# Editing an antibody Fv against a periplasmic heavy metal sensor

Target, a periplasmic heavy metal sensor from Bacteroidota: MNLRNMLCSLAFLLCGMCTRAQSLSSLNLDTLVQREADSMMLRLKLTEKQRETVKSLQQAYYASVLALPATLTIDERTTRFTALVAKRDASLRQALTEAQWTVHQAYMDQRKQATQQAISERRNRHKQQLQNQ

Starting Fv, numbered sequentially along each chain: VH: EVQLQESGPSLVKPSQTLSLTCSVTGDSITSGERSWIRKFPGNKLEYMGYIIRSGDTDYHPSLKSRISITRDTSKNQYYLQLNSVTTEDTATYYCARGSYDYWGQGTSVTVSS VL: DIVLTQSPATLSVTPGDSVSLSCRASQSIINLLHWYQQKSHESPRLLIKYAKKLASGIPSRFSGSGSGTDFTLSINSVETEDFGMYFCQQLYSDPYTFGGGTKLEIK

Predicted structure:
């Protein structure tokens, strides 16, 4: 079981980052980036050159996230995180074919919808539990 | 309106280099990927390769050792170079953009001694 | 390379007939398939994007269906302007290969 990916997904759902997900170190970064690049290569059928570009983009993205000041408020951190995501996505588009970008956007939309559905189902179960009392 | 137009020689001798130009108006060649496709006698289409927004290229494996796709953004043109041609390279050559909604009209190239 | 097999190689019909053209991929390409028409002395014309999406300016008598390995281009009530070659192209994996084509001709 990949506990880090599960914790990172949960942190993204709740606040964008959680304290345990933010324990990413430079020693763990190469493994995470390699795994993400390999997953994207399979999904988008990246060339080896494109795989190396994606790896570099993800390395730069995580370095920027880790460099965010600890003193930021939640709103300030969310704003800056959103900007970093947008910058990575723009750079990624530059390195993909139109077909690869289309598949990537569909995948990201599907993940976004699955996340929203999971949140809604959790809220409905809680409400139903309260109503049965 | 977006327009693409191929230009270059119609006759090339075996072992020489085929050089073609795609001239683009109404669109920037850096707004997306640009490709070269050819149609052989007998109506077989072959995807040859592309250049993407970043300038990186990729090519059909069977052509990789002798093909080059380049661009000149100041002229809004991109180019095909095919080295060491044989009679099997006789085809109509097309340029197209990455959405494939616009193609050039095609240029017929015969490789013959 | 992903091989696309188009069938039939030739289809002879009378204007007004409805027809279906097949494209089969050697492996799953999800929905990453385009359809083209090419008439004599013309460049290819994009008809259908991503298996099912009608391209801009294309008459609604054209439609696409399928996913995975089996894809169909349908023409409802063929018109005289529809005769020519039809090609499929996969956009799943480099190189973005084409099928061998189906010739639609007047009976």
């Amino acid at each position: 079981m990949n506990l880090r990916n599960m914790l990172c997904s949960l942190a993204f759902l709740l606040c964008g980052m959680c304290t345990r997900a933010q324990s990413l170190s430079s020693l763990n970064l190469d493994t995470l980036v390699q795994r993400e690049a390999d997953s994207m290569m399979l999904r988008l059928k990246l060339t080896e050159k494109q795989r190396e570009t994606v790896k570099s983009l993800q390395q730069a993205y995580y370095a920027s996230v880790l460099a965010l000041p600890a003193t930021l408020t939640i709103d300030e951190r969310t704003t800056r995180f959103t900007a970093l995501v947008a910058k990575r996505d723009a750079s990624l588009r530059q390195a993909l074919t139109e077909a690869q970008w289309t598949v990537h956007q569909a995948y990201m939309d599907q993940r976004k919808q699955a996340t929203q559905q999971a949140i809604s189902e959790r809220r409905n179960r809680h409400k139903q539990q309260l109503q049965n009392q | 309106e977006v327009q693409l137009q191929e230009s270059g020689p119609s006759l090339v001798k075996p072992s020489q280099t085929l050089s073609l130009t795609c001239s683009v108006t109404g669109d920037s060649i850096t707004s997306g990927e640009r490709s070269w496709i050819r149609k052989f006698p007998g109506n077989k289409l072959e995807y040859m390769g592309y250049i993407i927004r970043s300038g990186d290229t990729d090519y059909h494996p069977s052509l990789k050792s002798r093909i080059s796709i380049t661009r000149d953004t100041s002229k809004n043109q991109y180019y095909l170079q095919l080295n060491s041609v044989t009679t099997e390279d006789t085809a109509t050559y097309y340029c197209a953009r990455g959405s494939y909604d616009y193609w050039g009209q095609g240029t017929s190239v015969t490789v013959s001694s | 390379d992903i091989v696309l097999t188009q069938s039939p190689a030739t289809l002879s019909v009378t204007p007004g007939d409805s027809v279906s053209l097949s494209c089969r991929a050697s492996q799953s390409i999800i929905n990453l398939l385009h359809w083209y028409q090419q008439k004599s002395h013309e460049s290819p014309r994009l008809l259908i994007k991503y298996a099912k999406k009608l391209a801009s300016g294309i008459p609604s008598r054209f439609s696409g269906s399928g996913s995975g390995t089996d894809f169909t281009l349908s023409i409802n009530s063929v018109e005289t302007e529809d005769f020519g070659m039809y090609f499929c192209q996969q956009l799943y994996s480099d190189p973005y290969t084409f099928g061998g084509g189906t010739k639609l001709e007047i009976k």

All structures and binding effects described here are predicted by computation, not measured.

## 1. VH R53F + VL L32E

Which binds more tightly, this mutant or the reference (the best design so far, initially the starting Fv)?

Prediction: The reference, by far. VH Arg53 in CDR-H2 forms a salt bridge with target Glu98, and VL Leu32 in CDR-L1 rests on target Val103. The mutant has no reliable pose. Losing the bridge or putting charge against valine could each be responsible.

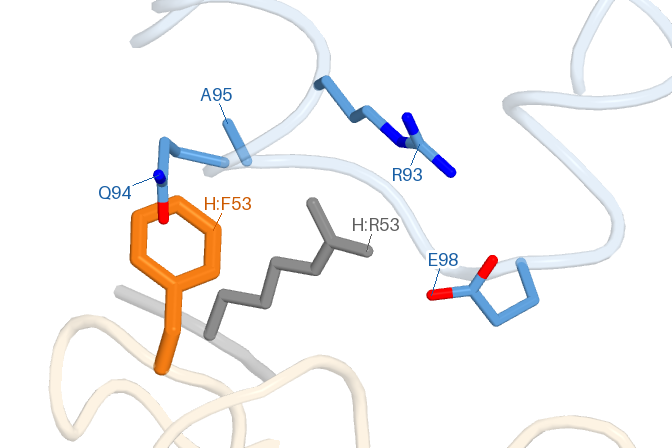
VH R53F, overlaid on the reference pose near target Arg93, Gln94 and Glu98, with the old side chain gray, the new one orange and the target blue. Throughout, dashed lines are the polar contacts of just the one model drawn; some don't hold up in repeat predictions, and the text doesn't count them.

## 2. VH G32N + VL L91R

Does binding survive these edits intact?

Prediction: No, it weakens sharply, and the pose becomes uncertain. VH Gly32 in CDR-H1 has no stable contact, while VL Leu91 in CDR-L3 touches target Ala99. A long, charged arginine may suit that small nonpolar patch poorly, though the edits are not tested separately.

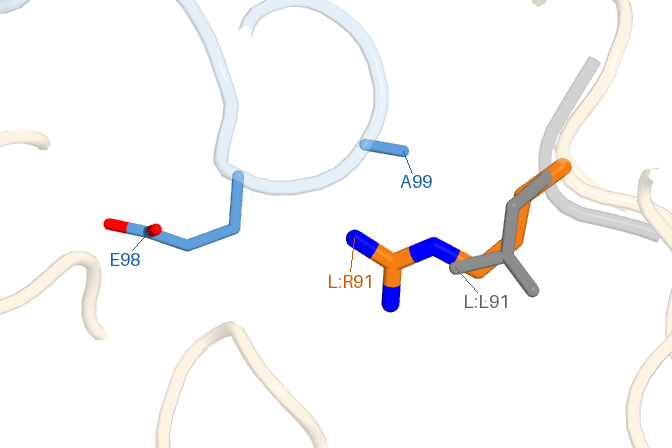
VL L91R, overlaid on the reference pose near target Glu98 and Ala99.

## 3. VH I52F

Is this mutant better, worse or tied?

Prediction: Far worse. VH Ile52 in CDR-H2 sits against target Ala95 and Thr97, where a helix runs into a loop. No dependable pose emerges with phenylalanine, suggesting that a rigid ring does not fit here.

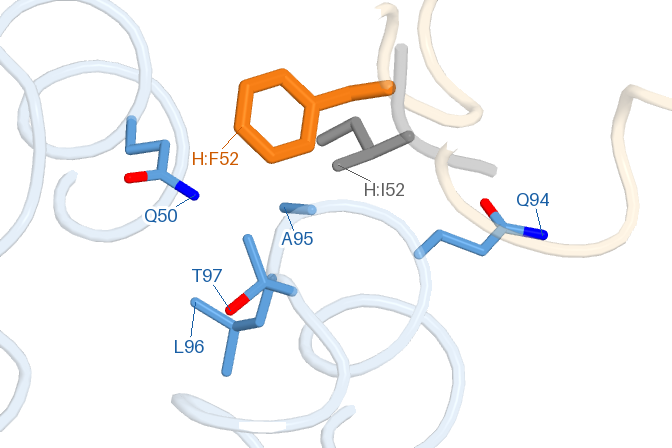
VH I52F near target Ala95, Leu96 and Thr97.

## 4. VL L32H

Which holds the target more tightly, this mutant or the reference?

Prediction: The reference, by a wide margin. VL Leu32 gives target Val103 an aliphatic partner. Histidine's polar ring is probably a poor substitute, and the mutant cannot be placed with confidence.

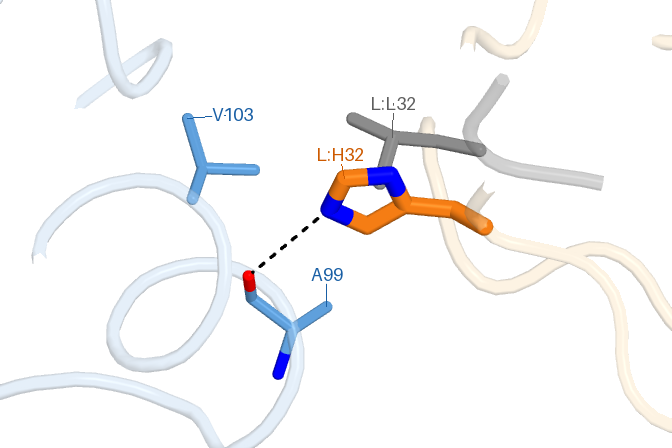
VL L32H near target Ala99 and Val103.

## 5. VH Y50L

Is binding preserved after this edit?

Prediction: No, it falls steeply. VH Tyr50 in CDR-H2 lies against target Thr97. Leucine yields no convincing pose, perhaps because it cannot supply the ring's reach and broad face.

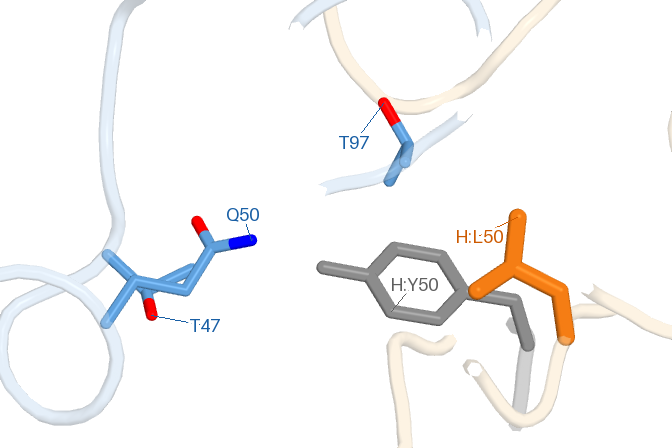
VH Y50L near target Thr47, Gln50 and Thr97.

## 6. VH D56E + VH G98R

Better, worse or a tie?

Prediction: Much worse, with no trustworthy pose. VH Asp56 in CDR-H2 forms a salt bridge with target Lys49, and VH Gly98 in CDR-H3 grazes target Glu98. Both new charges look complementary, but either longer side chain may crowd the interface.

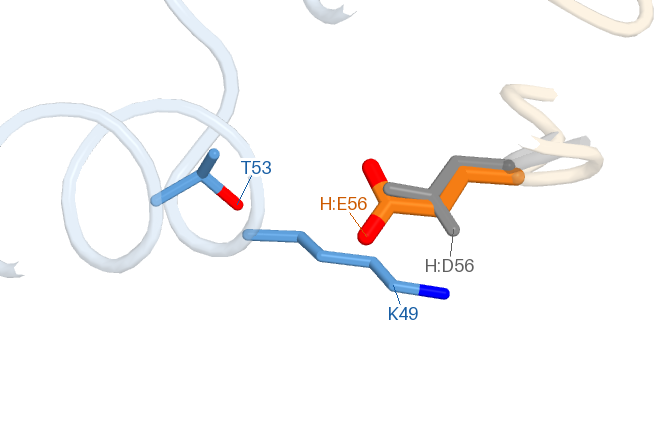
VH D56E, overlaid on the reference pose near target Lys49 and Thr53.

## 7. VL L32V

Does this mutant or the reference bind more tightly?

Prediction: Neither; they look equivalent, so the reference stays. Valine only brushes target Ala99 and Val103, while VL Leu91 and VL Tyr96 lose their packing on Ala99 and Thr97 respectively. Beside the histidine result, this suggests that compact aliphatic character matters more here than close contact.

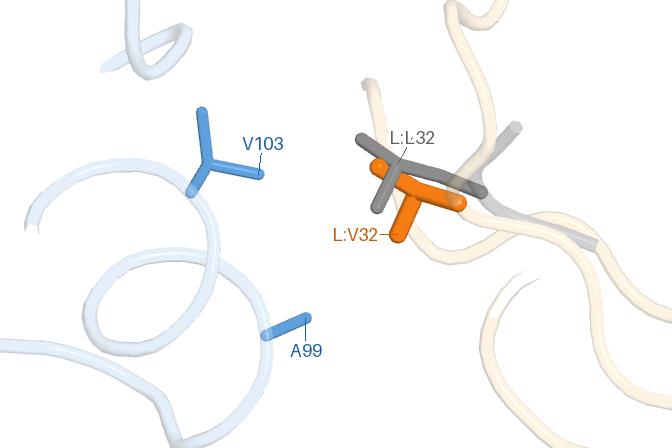
VL L32V near target Ala99 and Val103.

## 8. VH S54P + VH D56A

Does binding come through these edits intact?

Prediction: No, it drops heavily, leaving no credible pose. VH Ser54 in CDR-H2 shares a backbone hydrogen bond with target Gln94. Proline constrains the loop and lacks a backbone NH, while alanine removes VH Asp56's salt bridge to target Lys49. Either could be costly.

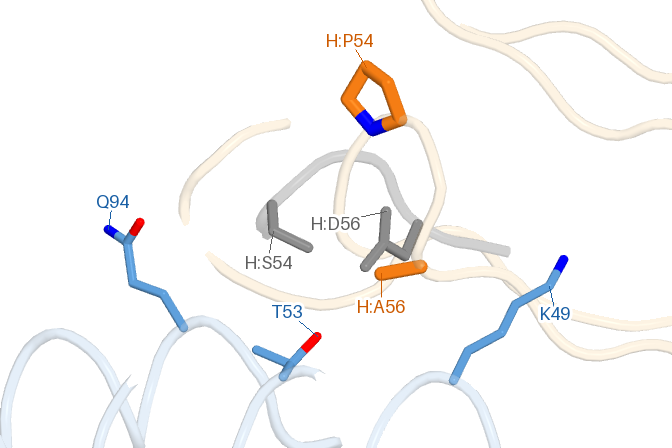
VH S54P + VH D56A near target Lys49, Thr53 and Gln94.

## 9. VH S54N

Which tag fits: better, worse or tie?

Prediction: Better. Asparagine keeps the backbone hydrogen bond to target Gln94 and also packs against that residue. Its larger, neutral amide plausibly covers more of this polar helix end than serine does. The mutant becomes the reference.

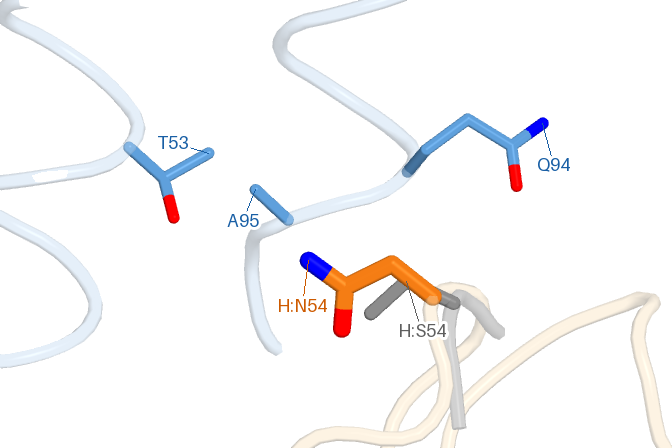
VH S54N near target Thr53, Gln94 and Ala95.

## 10. VH S99G

Compared with the reference, does this mutant bind more tightly?

Prediction: They look equivalent. VH Ser99 in CDR-H3 has no lasting contact, and glycine just skims target Glu98. VH Glu33 gains packing on Glu98, to no evident benefit. Serine stays.

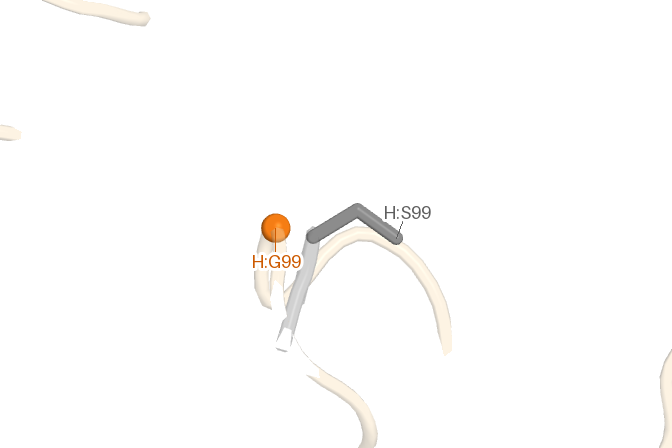
Close-up of VH S99G, with no target residue near enough to draw.

## 11. VL Y96N

Does binding survive this edit?

Prediction: It weakens. VL Tyr96 in CDR-L3 both packs against target Thr97 and hydrogen-bonds to it. Asparagine makes no steady contact, presumably because it is too short. VL Ser93 also loses target Lys45, and new packing between VH Ile52 and target Leu96 does not compensate.

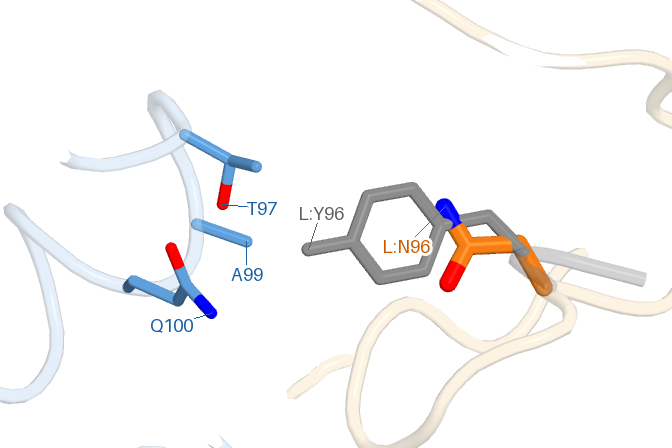
VL Y96N near target Thr97, Ala99 and Gln100.

## 12. VH N54I + VL Y50N

How does this mutant rank: better, worse or tied?

Prediction: Far worse. VH Ile54 keeps the contacts with target Gln94 and adds Ala95. In CDR-L2, however, VL Tyr50's hydrogen bond and packing with target Thr102 dwindle to a glancing touch. That loss is a likely cause, though isoleucine may share the blame.

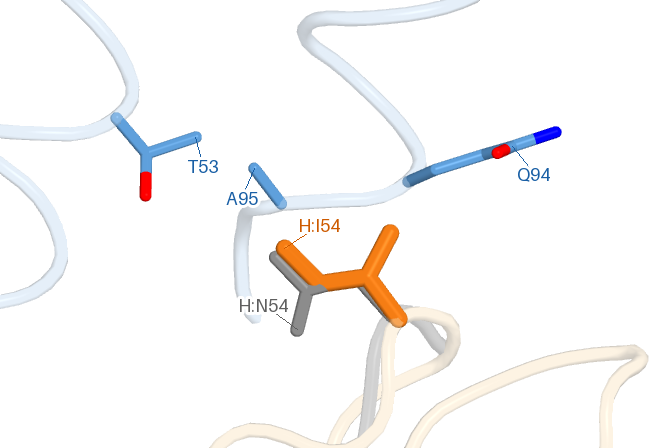
VH N54I near target Thr53, Gln94 and Ala95.

## 13. VH Y50R + VL L91H

Which is the tighter binder, mutant or reference?

Prediction: The reference, by a long way. VH Arg50 still reaches target Thr97, but VL His91 scarcely meets target Ala99. VH Asp58, VL Ser93 and VL Tyr96 lose packing on Thr47, Lys45 and Thr97 respectively. One or both polar replacements seem to unsettle their neighbours.

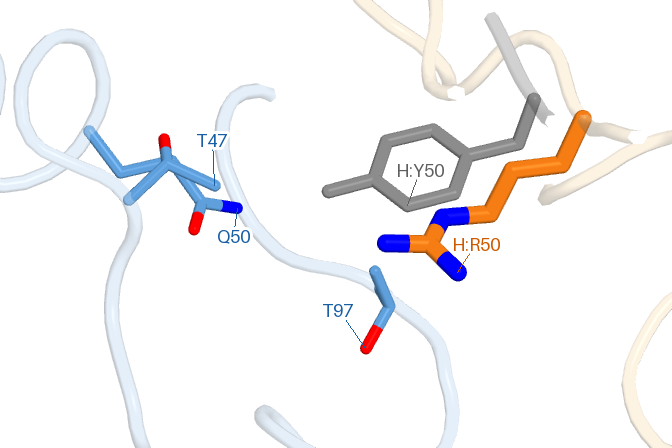
VH Y50R near target Thr47, Gln50 and Thr97.

## 14. VL L32M + VL L91M

Does binding hold up under these edits?

Prediction: No, it weakens greatly. The methionines retain the leucines' contacts with target Val103 and Ala99, and VL Met32 reaches Ala99 too. Yet VL Ser93 and VL Tyr96 lose packing on target Lys45 and Thr97. These shifts do not clearly explain so large a drop.

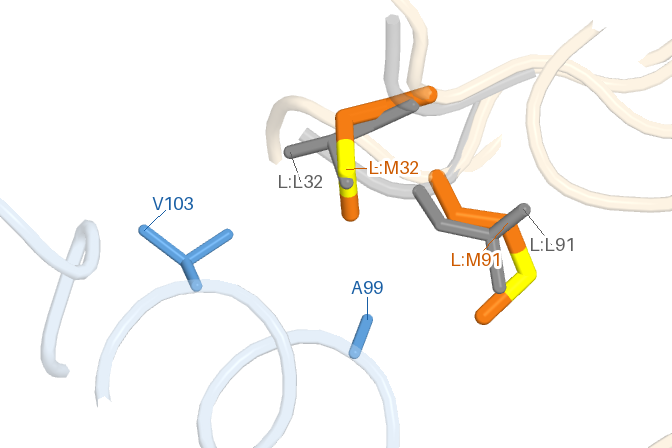
VL L32M + VL L91M near target Ala99 and Val103.

## 15. VH G32R + VL D94P

Should this mutant be tagged better, worse or tie?

Prediction: Better, and both edits are carried forward. Where glycine had no stable contact, VH Arg32 forms a salt bridge with target Glu98. VH Glu33 gains packing and a backbone hydrogen bond there, despite the like charges. In CDR-L3, VL Asp94 grazed target Thr47, and proline instead grazes Lys45 and Gln100. The salt bridge is an attractive explanation, but proline may help by stiffening its loop.

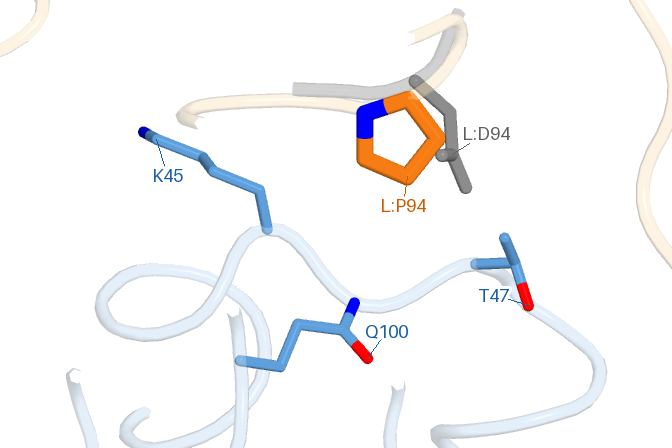
VL D94P near target Lys45, Thr47 and Gln100.

## 16. VH N54D

Which binds more tightly, this mutant or the reference?

Prediction: The reference, by far. Aspartate keeps asparagine's contacts with target Gln94 and Ala95. Elsewhere, VH Glu33 and VH Ser99 lose backbone hydrogen bonds to target Glu98, VH Ile52 leaves target Leu96, and VH Arg32 approaches the like-charged target Arg93. The two side chains are nearly the same shape, so the added charge is the probable cause.

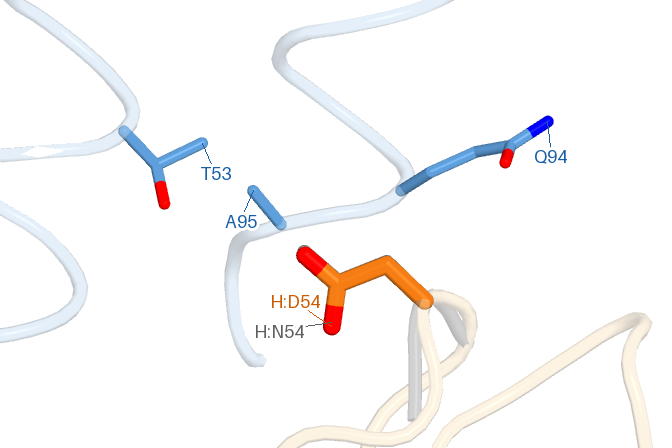
VH N54D near target Thr53, Gln94 and Ala95.

## What does this target want from a binder?

The best design carries VH G32R + VH S54N + VL D94P. It has a confidently modelled interface and is predicted to bind far better than the starting Fv.

Final sequence: VH: EVQLQESGPSLVKPSQTLSLTCSVTGDSITSRERSWIRKFPGNKLEYMGYIIRNGDTDYHPSLKSRISITRDTSKNQYYLQLNSVTTEDTATYYCARGSYDYWGQGTSVTVSS VL: DIVLTQSPATLSVTPGDSVSLSCRASQSIINLLHWYQQKSHESPRLLIKYAKKLASGIPSRFSGSGSGTDFTLSINSVETEDFGMYFCQQLYSPPYTFGGGTKLEIK

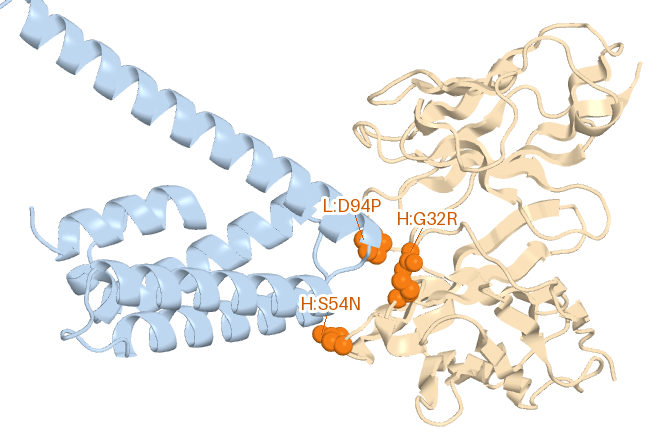
The final complex, with the target pale blue, the binder pale orange and the side chains that differ from the start as orange spheres.

The predictions favor a binder centred on target Gln94 through Val103. Around Thr97, they favor tyrosines at VH 50 and VL 96 and isoleucine at VH 52. Gln94 suits a backbone hydrogen bond from a neutral asparagine at VH 54. Glu98 pairs with arginine at VH 32, whose benefit is seen only alongside proline at VL 94.

Along the following helix, the favored design keeps VL Leu91 on Ala99, VL Tyr50 on Thr102 and VL Leu32 on Val103, although valine serves about equally at VL 32. Target Lys45, Thr47 and Lys49 form a second patch, met by VL Tyr92 and Ser93 and by VH Asp58 and Asp56.

The predictions argue against rings at VH 52 or VL 32, aspartate at VH 54, and shortening either tyrosine around Thr97. Even the mild-looking exchange of both VL leucines for methionine is disfavored, so keeping a contact does not guarantee keeping predicted affinity.